The starting design is a 90-residue minibinder that lays its first helix against the target, a DUF1330 domain-containing protein from Alphaproteobacteria.

Starting binder: SLREYLKELKEFVNVLFDFGVSPEEIVEQFEAGEFTDEDGGFSADEQVEEIREDGISYDDAINYVKNSDDYTDKQKIAMVQILEYVKSRN

Target: MPAYMVILAEINDPAAFRCYALKAAKLITEFGGEYIVRGIGESECLEGDWPDTTRLVISKWPSMATARAFWHSEAYAEIKKLRQGNATVRVRLIEGIEDL

Modelled complex:
């Protein structure tokens, strides 16, 4: 069963957050994660209050266990410190349905 | 190799797009030397060294990006201008 890590970010200090973002993306790939929704794509707010300043990315993982291994890794714990105070981040890990 | 190098450059710009940095801002920040070894090794000086070590032609890389369907317009803007800047420092 694949897993999906959904990340919402409101960035207060883009220059400071950038270092975190670059390191986190590299570590995600090393742990077997793959971005499937990125900020470069077209997006529309079709209903509700979802401001364009709220950034959304989604990564796909081979399993919940693989995604948890990344999230709880010592390497990520160090990288995560780089975003403290620089963004409001919400992350939800969600089990998907079977890949067919 | 050229494709592996361009894949890494593409990921660099994509991460910045994910968090709302425009292609123009990426280029300005790159040319201003705002990326360091701590930012995953994407300084201009590191790009000069990697391109030299891999034997990559700047003109081949630039033409590949310009003419490929693998890149969006925003990716092309950022990637081509970064490569032109790195070429100018070589």
């Amino acid at each position: 069963m694949p897993a999906y890590m959904v990340i919402l970010a409101e960035i207060n200090d883009p220059a400071a957050f950038r270092c975190y973002a670059l390191k986190a993306a590299k570590l995600i790939t090393e742990f077997g994660g793959e971005y499937i929704v990125r900020g470069i794509g077209e997006s529309e707010c079709l209903e509700g209050d979802w401001p364009d300043t709220t950034r959304l990315v989604i990564s796909k993982w081979p399993s919940m266990a693989t995604a948890r291994a990344f999230w709880h890794s010592e390497a990520y714990a160090e990288i995560k410190k780089l975003r403290q105070g620089n963004a409001t981040v919400r992350v939800r890990l969600i089990e998907g349905i079977e890949d067919l | 190799s050229l494709r592996e190098y361009l894949k890494e450059l593409k990921e660099f710009v994509n991460v910045l797009f994910d968090f709302g940095v425009s292609p123009e801002e990426i280029v300005e920040q790159f040319e201003a030397g705002e990326f360091t070894d701590e930012d995953g090794g994407f300084s201009a000086d590191e790009q000069v060294e990697e391109i030299r070590e891999d034997g990559i032609s700047y003109d081949d890389a630039i033409n590949y990006v310009k003419n490929s369907d693998d890149y969006t317009d925003k990716q092309k803007i950022a990637m081509v201008q970064i490569l032109e800047y790195v070429k100018s420092r070589n």

Along that helix, binder Phe12, Val15, Leu16 and Phe19 cover a patch that includes target Phe17, Arg18, Ala21 and Leu22. Binder Glu11 and Asp18 form salt bridges with target Arg38, and the binder's loops and fifth helix add further contacts. All structures here are computed models, and the outcomes are predictions drawn from them, not measurements. Each trial is compared with the baseline, the best design so far.

Problem: What does E11A do in the binder's first helix?

Solution: Predicted binding is improved, and E11A enters the baseline. The salt bridge to target Arg38 goes, the pose shifts, and alanine lightly brushes target Ala25 and Thr29. Binder Glu8 now meets target Thr29, and binder Leu16 reaches target Leu22. A small side chain may let the helix settle more comfortably.

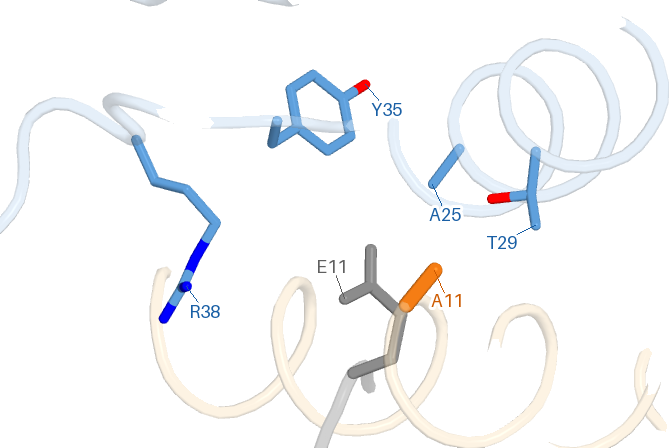
E11A near target Ala25, Thr29, Tyr35 and Arg38, with the old side chain gray, the new one orange and target residues blue. Here and below, any dashes link polar atoms that lie close in one sampled model; the text follows the consensus of the predictions, so the two can differ.

Problem: How does the binder loop edit V21D fare?

Solution: Predicted binding is essentially unchanged, so the baseline stays. Valine only grazes target Arg18, whereas aspartate forms a salt bridge with it. The attraction may just repay the cost of stripping water from the charges.

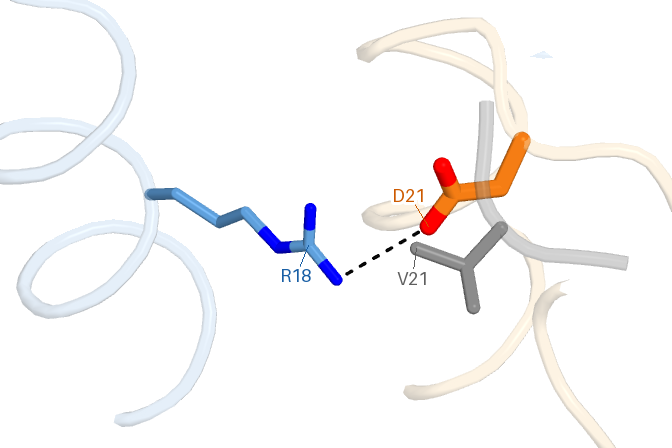
V21D beside target Arg18.

Problem: What follows from V15W/G40E, in the first helix and a loop?

Solution: The pair is predicted to destabilize the complex severely. Beforehand, binder Val15 rests against target Ala21 and Leu22, and binder Gly40 skims target Cys19, Leu22 and Lys23. Afterward, the binder cannot be placed reliably. Tryptophan may be too bulky here, but neither edit is tested alone.

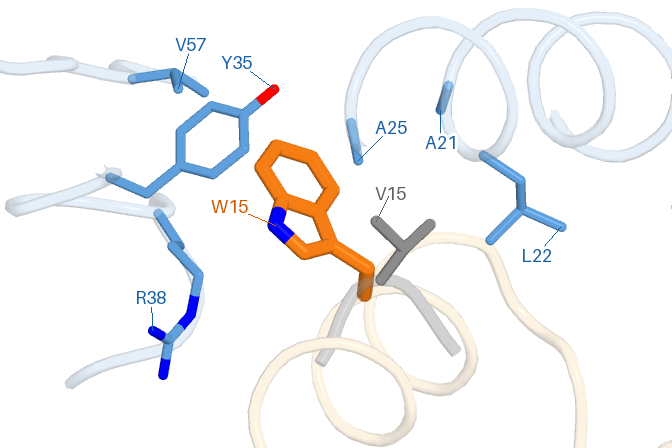
V15W among target Ala21, Leu22, Ala25 and Tyr35.

Problem: Does E4L, near the binder's amino terminus, matter?

Solution: It is predicted to stabilize the complex and is carried forward. Glutamate has no lasting contact with the target, while leucine leans on target Thr29. Covering the threonine's methyl group plausibly extends the nonpolar interface.

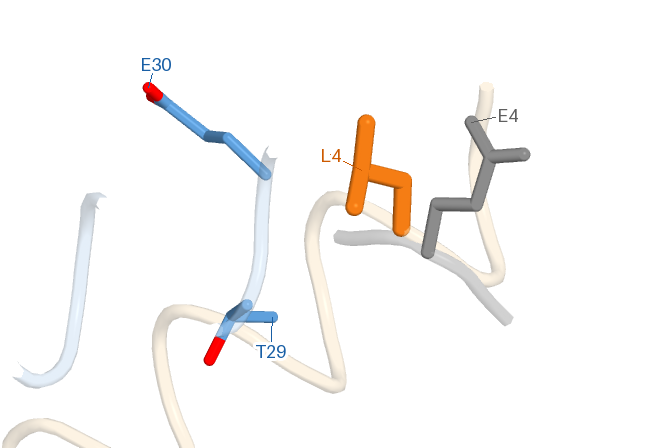
E4L near target Thr29 and Glu30.

Problem: What happens when D18F/D39Y makes two binder aspartates aromatic?

Solution: Predicted binding is greatly reduced. Binder Asp18 bridges to target Arg38 and Arg55 in the baseline, and phenylalanine touches both without balancing their charge. Binder position 39 stays in faint contact with target Cys19 and Leu22. The lost salt bridges are the likelier cause, though this trial cannot separate the edits.

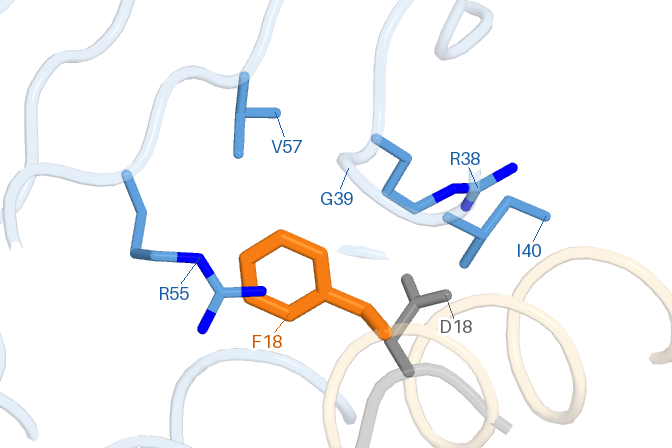
D18F with target Arg38, Gly39 and Arg55.

Problem: How does the first helix take N14E?

Solution: The edit is predicted to be harmful. Asparagine lies against target Arg38, and glutamate keeps that contact while adding a salt bridge. The contacts do not explain the loss, although a second acid might compete with binder Asp18 for the same arginine.

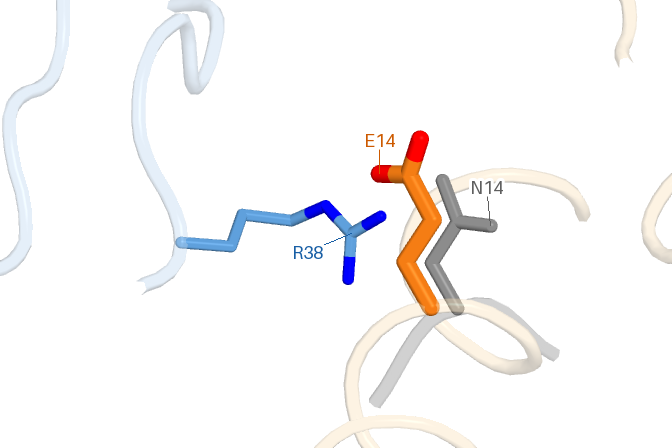
N14E beside target Arg38.

Problem: What is the effect of F19V, late in the first helix?

Solution: A large drop in binding is predicted. Phenylalanine nestles among target Pro14, Phe17, Arg18 and Ala21, whereas valine meets target Ile11, Phe17 and Arg18 in a shifted pose. Binder Leu4 and Glu8 both lose target Thr29. The ring probably fills a space that sets the position of the whole helix.

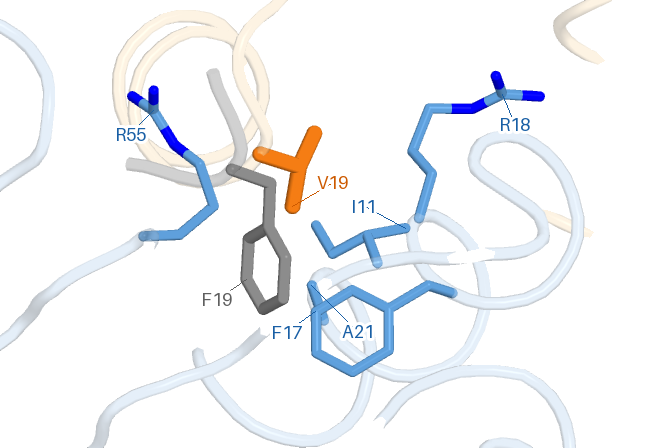
F19V near target Ile11, Phe17, Arg18 and Ala21, with the old binder laid onto the new pose.

Problem: What does swapping an acid for an amide, D18Q, bring?

Solution: It is predicted to destabilize the complex strongly. Glutamine touches and hydrogen-bonds to target Arg38, but the salt bridges to target Arg38 and Arg55 are gone. Polarity alone seems a poor substitute for negative charge between two arginines.

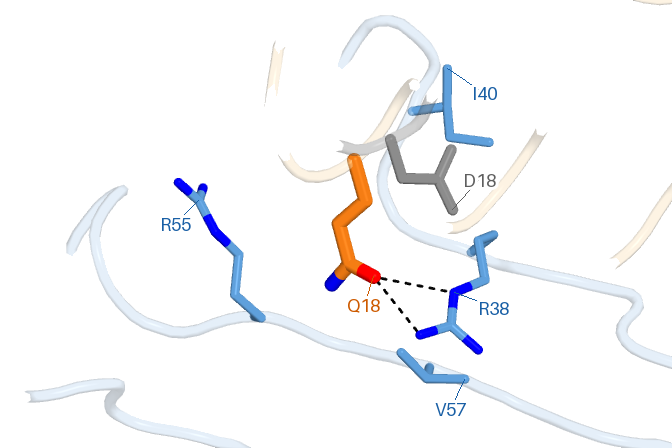
D18Q with target Arg38, Ile40 and Arg55.

Problem: How does the charge reversal E38R in a binder loop turn out?

Solution: Predicted binding is reduced. Both side chains make only glancing contact with target Cys19 and Lys23. Elsewhere, binder Leu4 loses target Thr29 and binder Leu16 loses target Arg18. Positive charge may be unwelcome near the target's lysine.

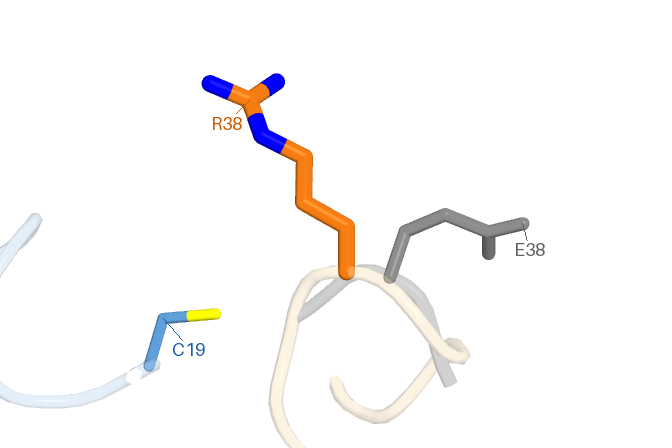
E38R near target Cys19.

Problem: What comes of L4Q/L16Y, both in the first helix?

Solution: Together they are predicted to be very harmful. Binder Gln4 replaces leucine's packing against target Thr29 with a hydrogen bond to its backbone. Binder Tyr16 keeps leucine's partners, target Arg18 and Leu22, but binder Phe19 loses target Ala21. Lost nonpolar contact, crowding by the ring, or both could be responsible.

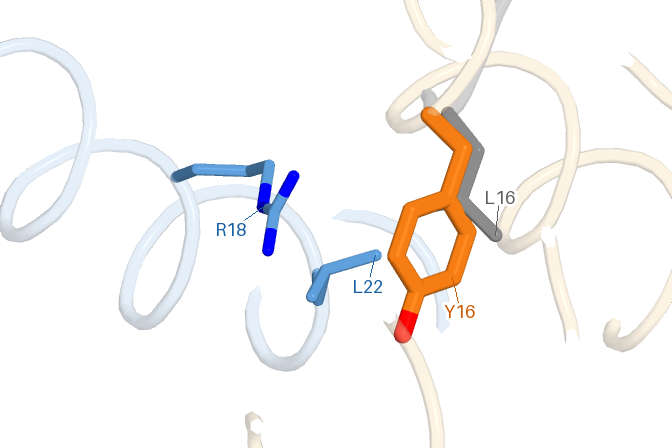
L16Y against target Arg18 and Leu22.

Problem: Do the conservative loop edits D37E/D39N change anything?

Solution: Predicted binding is improved, and both join the baseline. Binder Glu37 keeps aspartate's backbone hydrogen bond to target Lys23 and adds a salt bridge to it, presumably through its longer reach. Binder Asn39, like the aspartate before it, just brushes target Cys19 and Leu22. The bridge is a plausible cause, but the gain belongs to the pair.

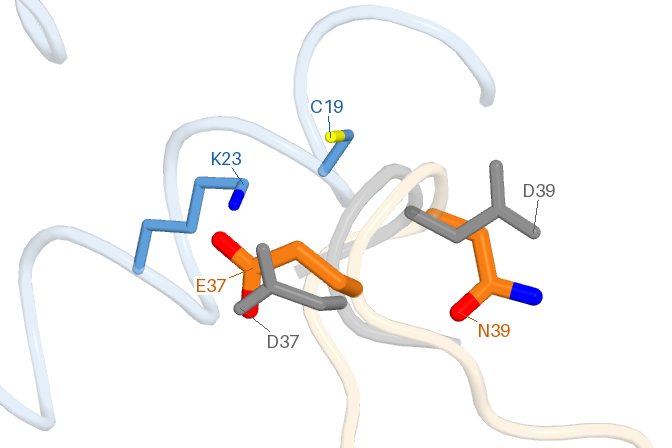
D37E/D39N near target Cys19 and Lys23.

Problem: What does E37M do to this loop?

Solution: It is predicted to destabilize the complex. Methionine only grazes target Lys23, without glutamate's salt bridge or backbone hydrogen bond. This suggests that length without charge is not enough.

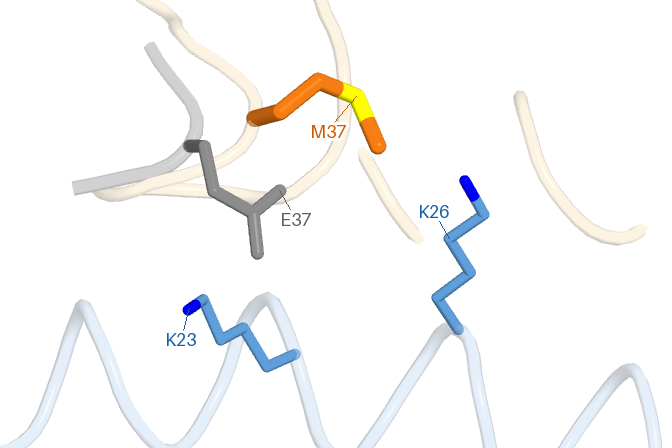
E37M near target Lys23 and Lys26.

Problem: How does D18Y compare with the baseline?

Solution: Predicted binding is reduced. Tyrosine spreads over target Arg38, Gly39, Ile40 and Arg55 but forms neither of aspartate's salt bridges. The broader contact apparently cannot make up for the charge.

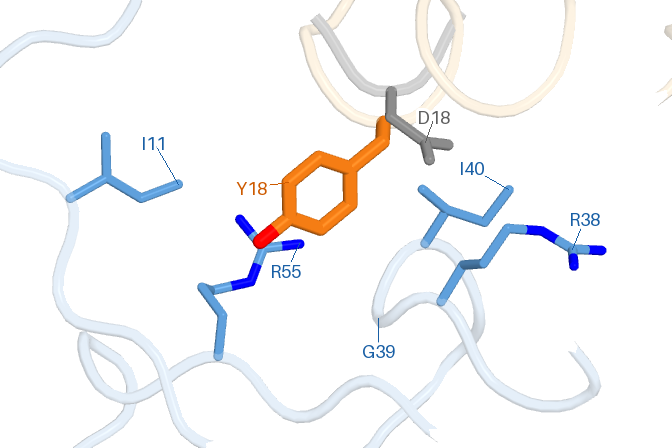
D18Y among target Arg38, Gly39, Ile40 and Arg55.

Problem: What about N39V in the binder loop?

Solution: This edit is predicted to be harmful. Valine and asparagine both sit at the fringe of target Cys19 and Leu22, so the contacts offer no explanation. A side chain that branches close to the backbone might suit the loop's shape less well.

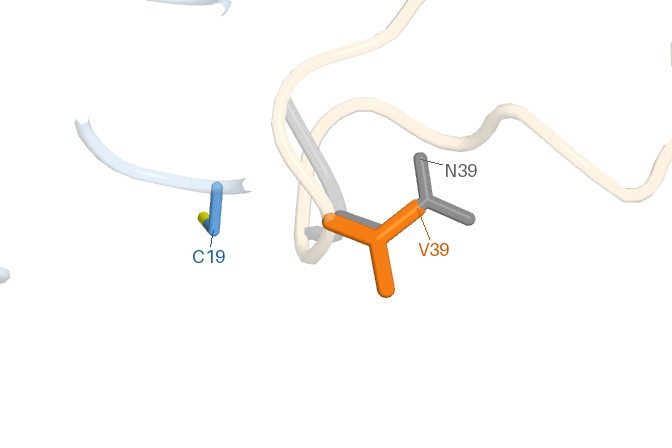
N39V near target Cys19.

Problem: What happens with A11R in the first helix?

Solution: Predicted binding falls sharply. Where alanine scarcely reaches target Ala25 and Thr29, arginine presses on both and hydrogen-bonds to the threonine. Binder Glu8, however, loses its contact with target Thr29 and its salt bridge to target Lys26. With alanine favored over both glutamate and arginine, this spot seems to suit a small residue.

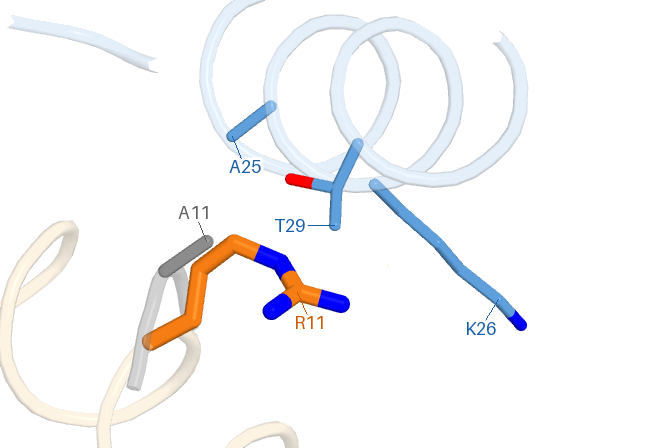
A11R with target Ala25, Lys26 and Thr29.

Problem: How does the loop respond to E37G?

Solution: The edit is predicted to destabilize the complex greatly. Glycine keeps neither of glutamate's links to target Lys23 and finds no other stable partner. Its flexibility may also make the loop costlier to hold in place.

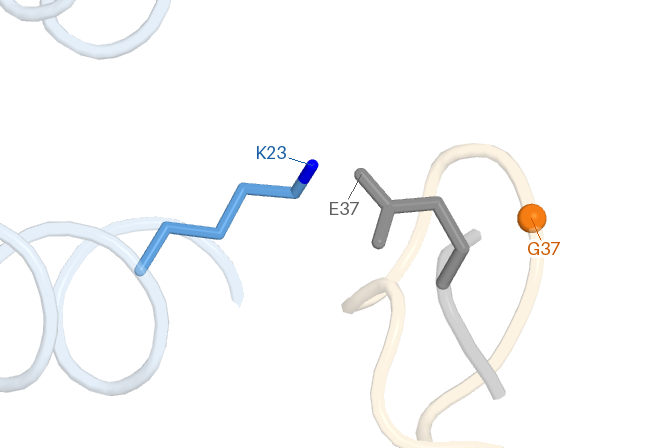
E37G near target Lys23.

Problem: Where does E37A/N39D leave the design?

Solution: Predicted binding is reduced. Binder Ala37 retains the backbone hydrogen bond to target Lys23 but loses the salt bridge, while binder position 39 still skims target Cys19 and Leu22. This fits a role for the glutamate's charge, although the restored aspartate may contribute.

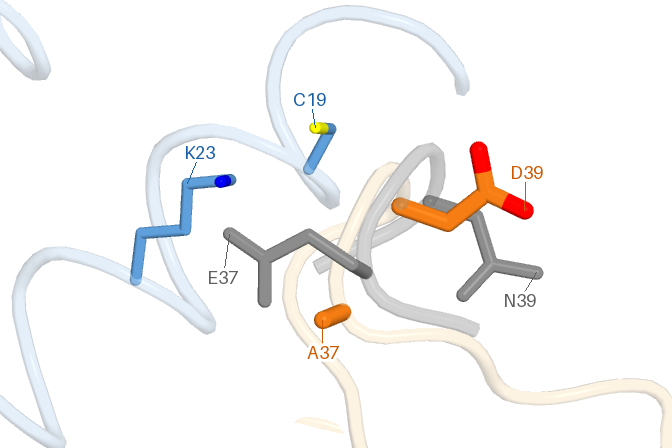
E37A/N39D near target Cys19 and Lys23.

Problem: What does N14W do in the first helix?

Solution: It is predicted to be harmless but no real gain, so the baseline stays. Asparagine contacts only target Arg38, whereas tryptophan also covers target Tyr35 and Ile36 and hydrogen-bonds to the arginine's backbone. Meanwhile, binder Asp18 loses target Ile40 and binder Phe19 loses target Pro14, so gains and losses may cancel.

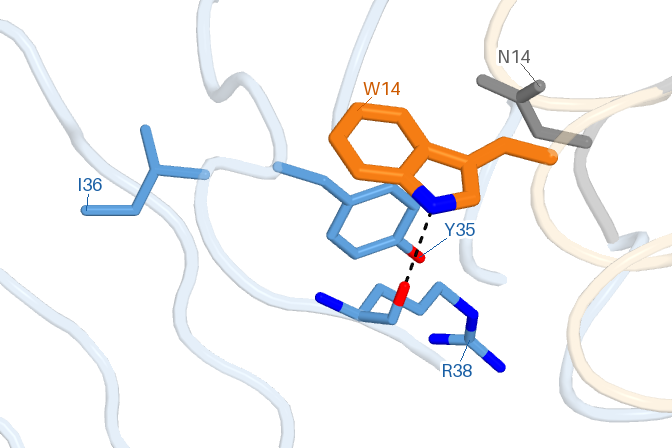
N14W against target Tyr35, Ile36 and Arg38.

The best design overall carries E4L/E11A/D37E/D39N and is predicted to bind far better than the start, with a confidently modeled interface.

Final binder: SLRLYLKELKAFVNVLFDFGVSPEEIVEQFEAGEFTEENGGFSADEQVEEIREDGISYDDAINYVKNSDDYTDKQKIAMVQILEYVKSRN

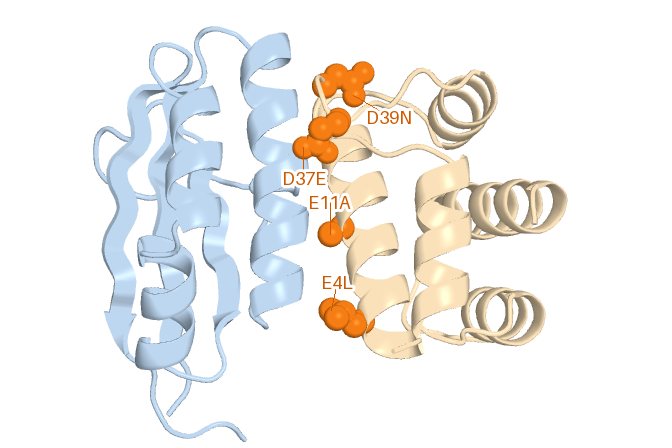
The final complex, with the target pale blue, the binder pale orange and side chains that differ from the start as orange spheres.

For this target, the predictions favor a helix with a well-fitted nonpolar face. Binder Phe19 supplies a large ring among target Pro14, Phe17, Arg18 and Ala21, binder Phe12, Val15 and Leu16 gather around target Leu22, and binder Leu4 covers target Thr29. Binder position 11 does best small. The predictions also favor acids at particular target charges: binder Asp18 between target Arg38 and Arg55, and binder Glu37 at target Lys23, with asparagine at binder position 39. Binder Glu8 pairs with target Lys26, though no edit tests it.

The predictions disfavor removing the charge at binder position 18 or 37, shrinking binder Phe19, or placing a long charged residue at binder position 11. Glu14, Arg38 and Val39 in the binder also fare poorly, and extra bulk at its positions 15 and 16 is suspect, though tried only in paired edits. An added salt bridge or wider contact does not by itself improve predicted binding.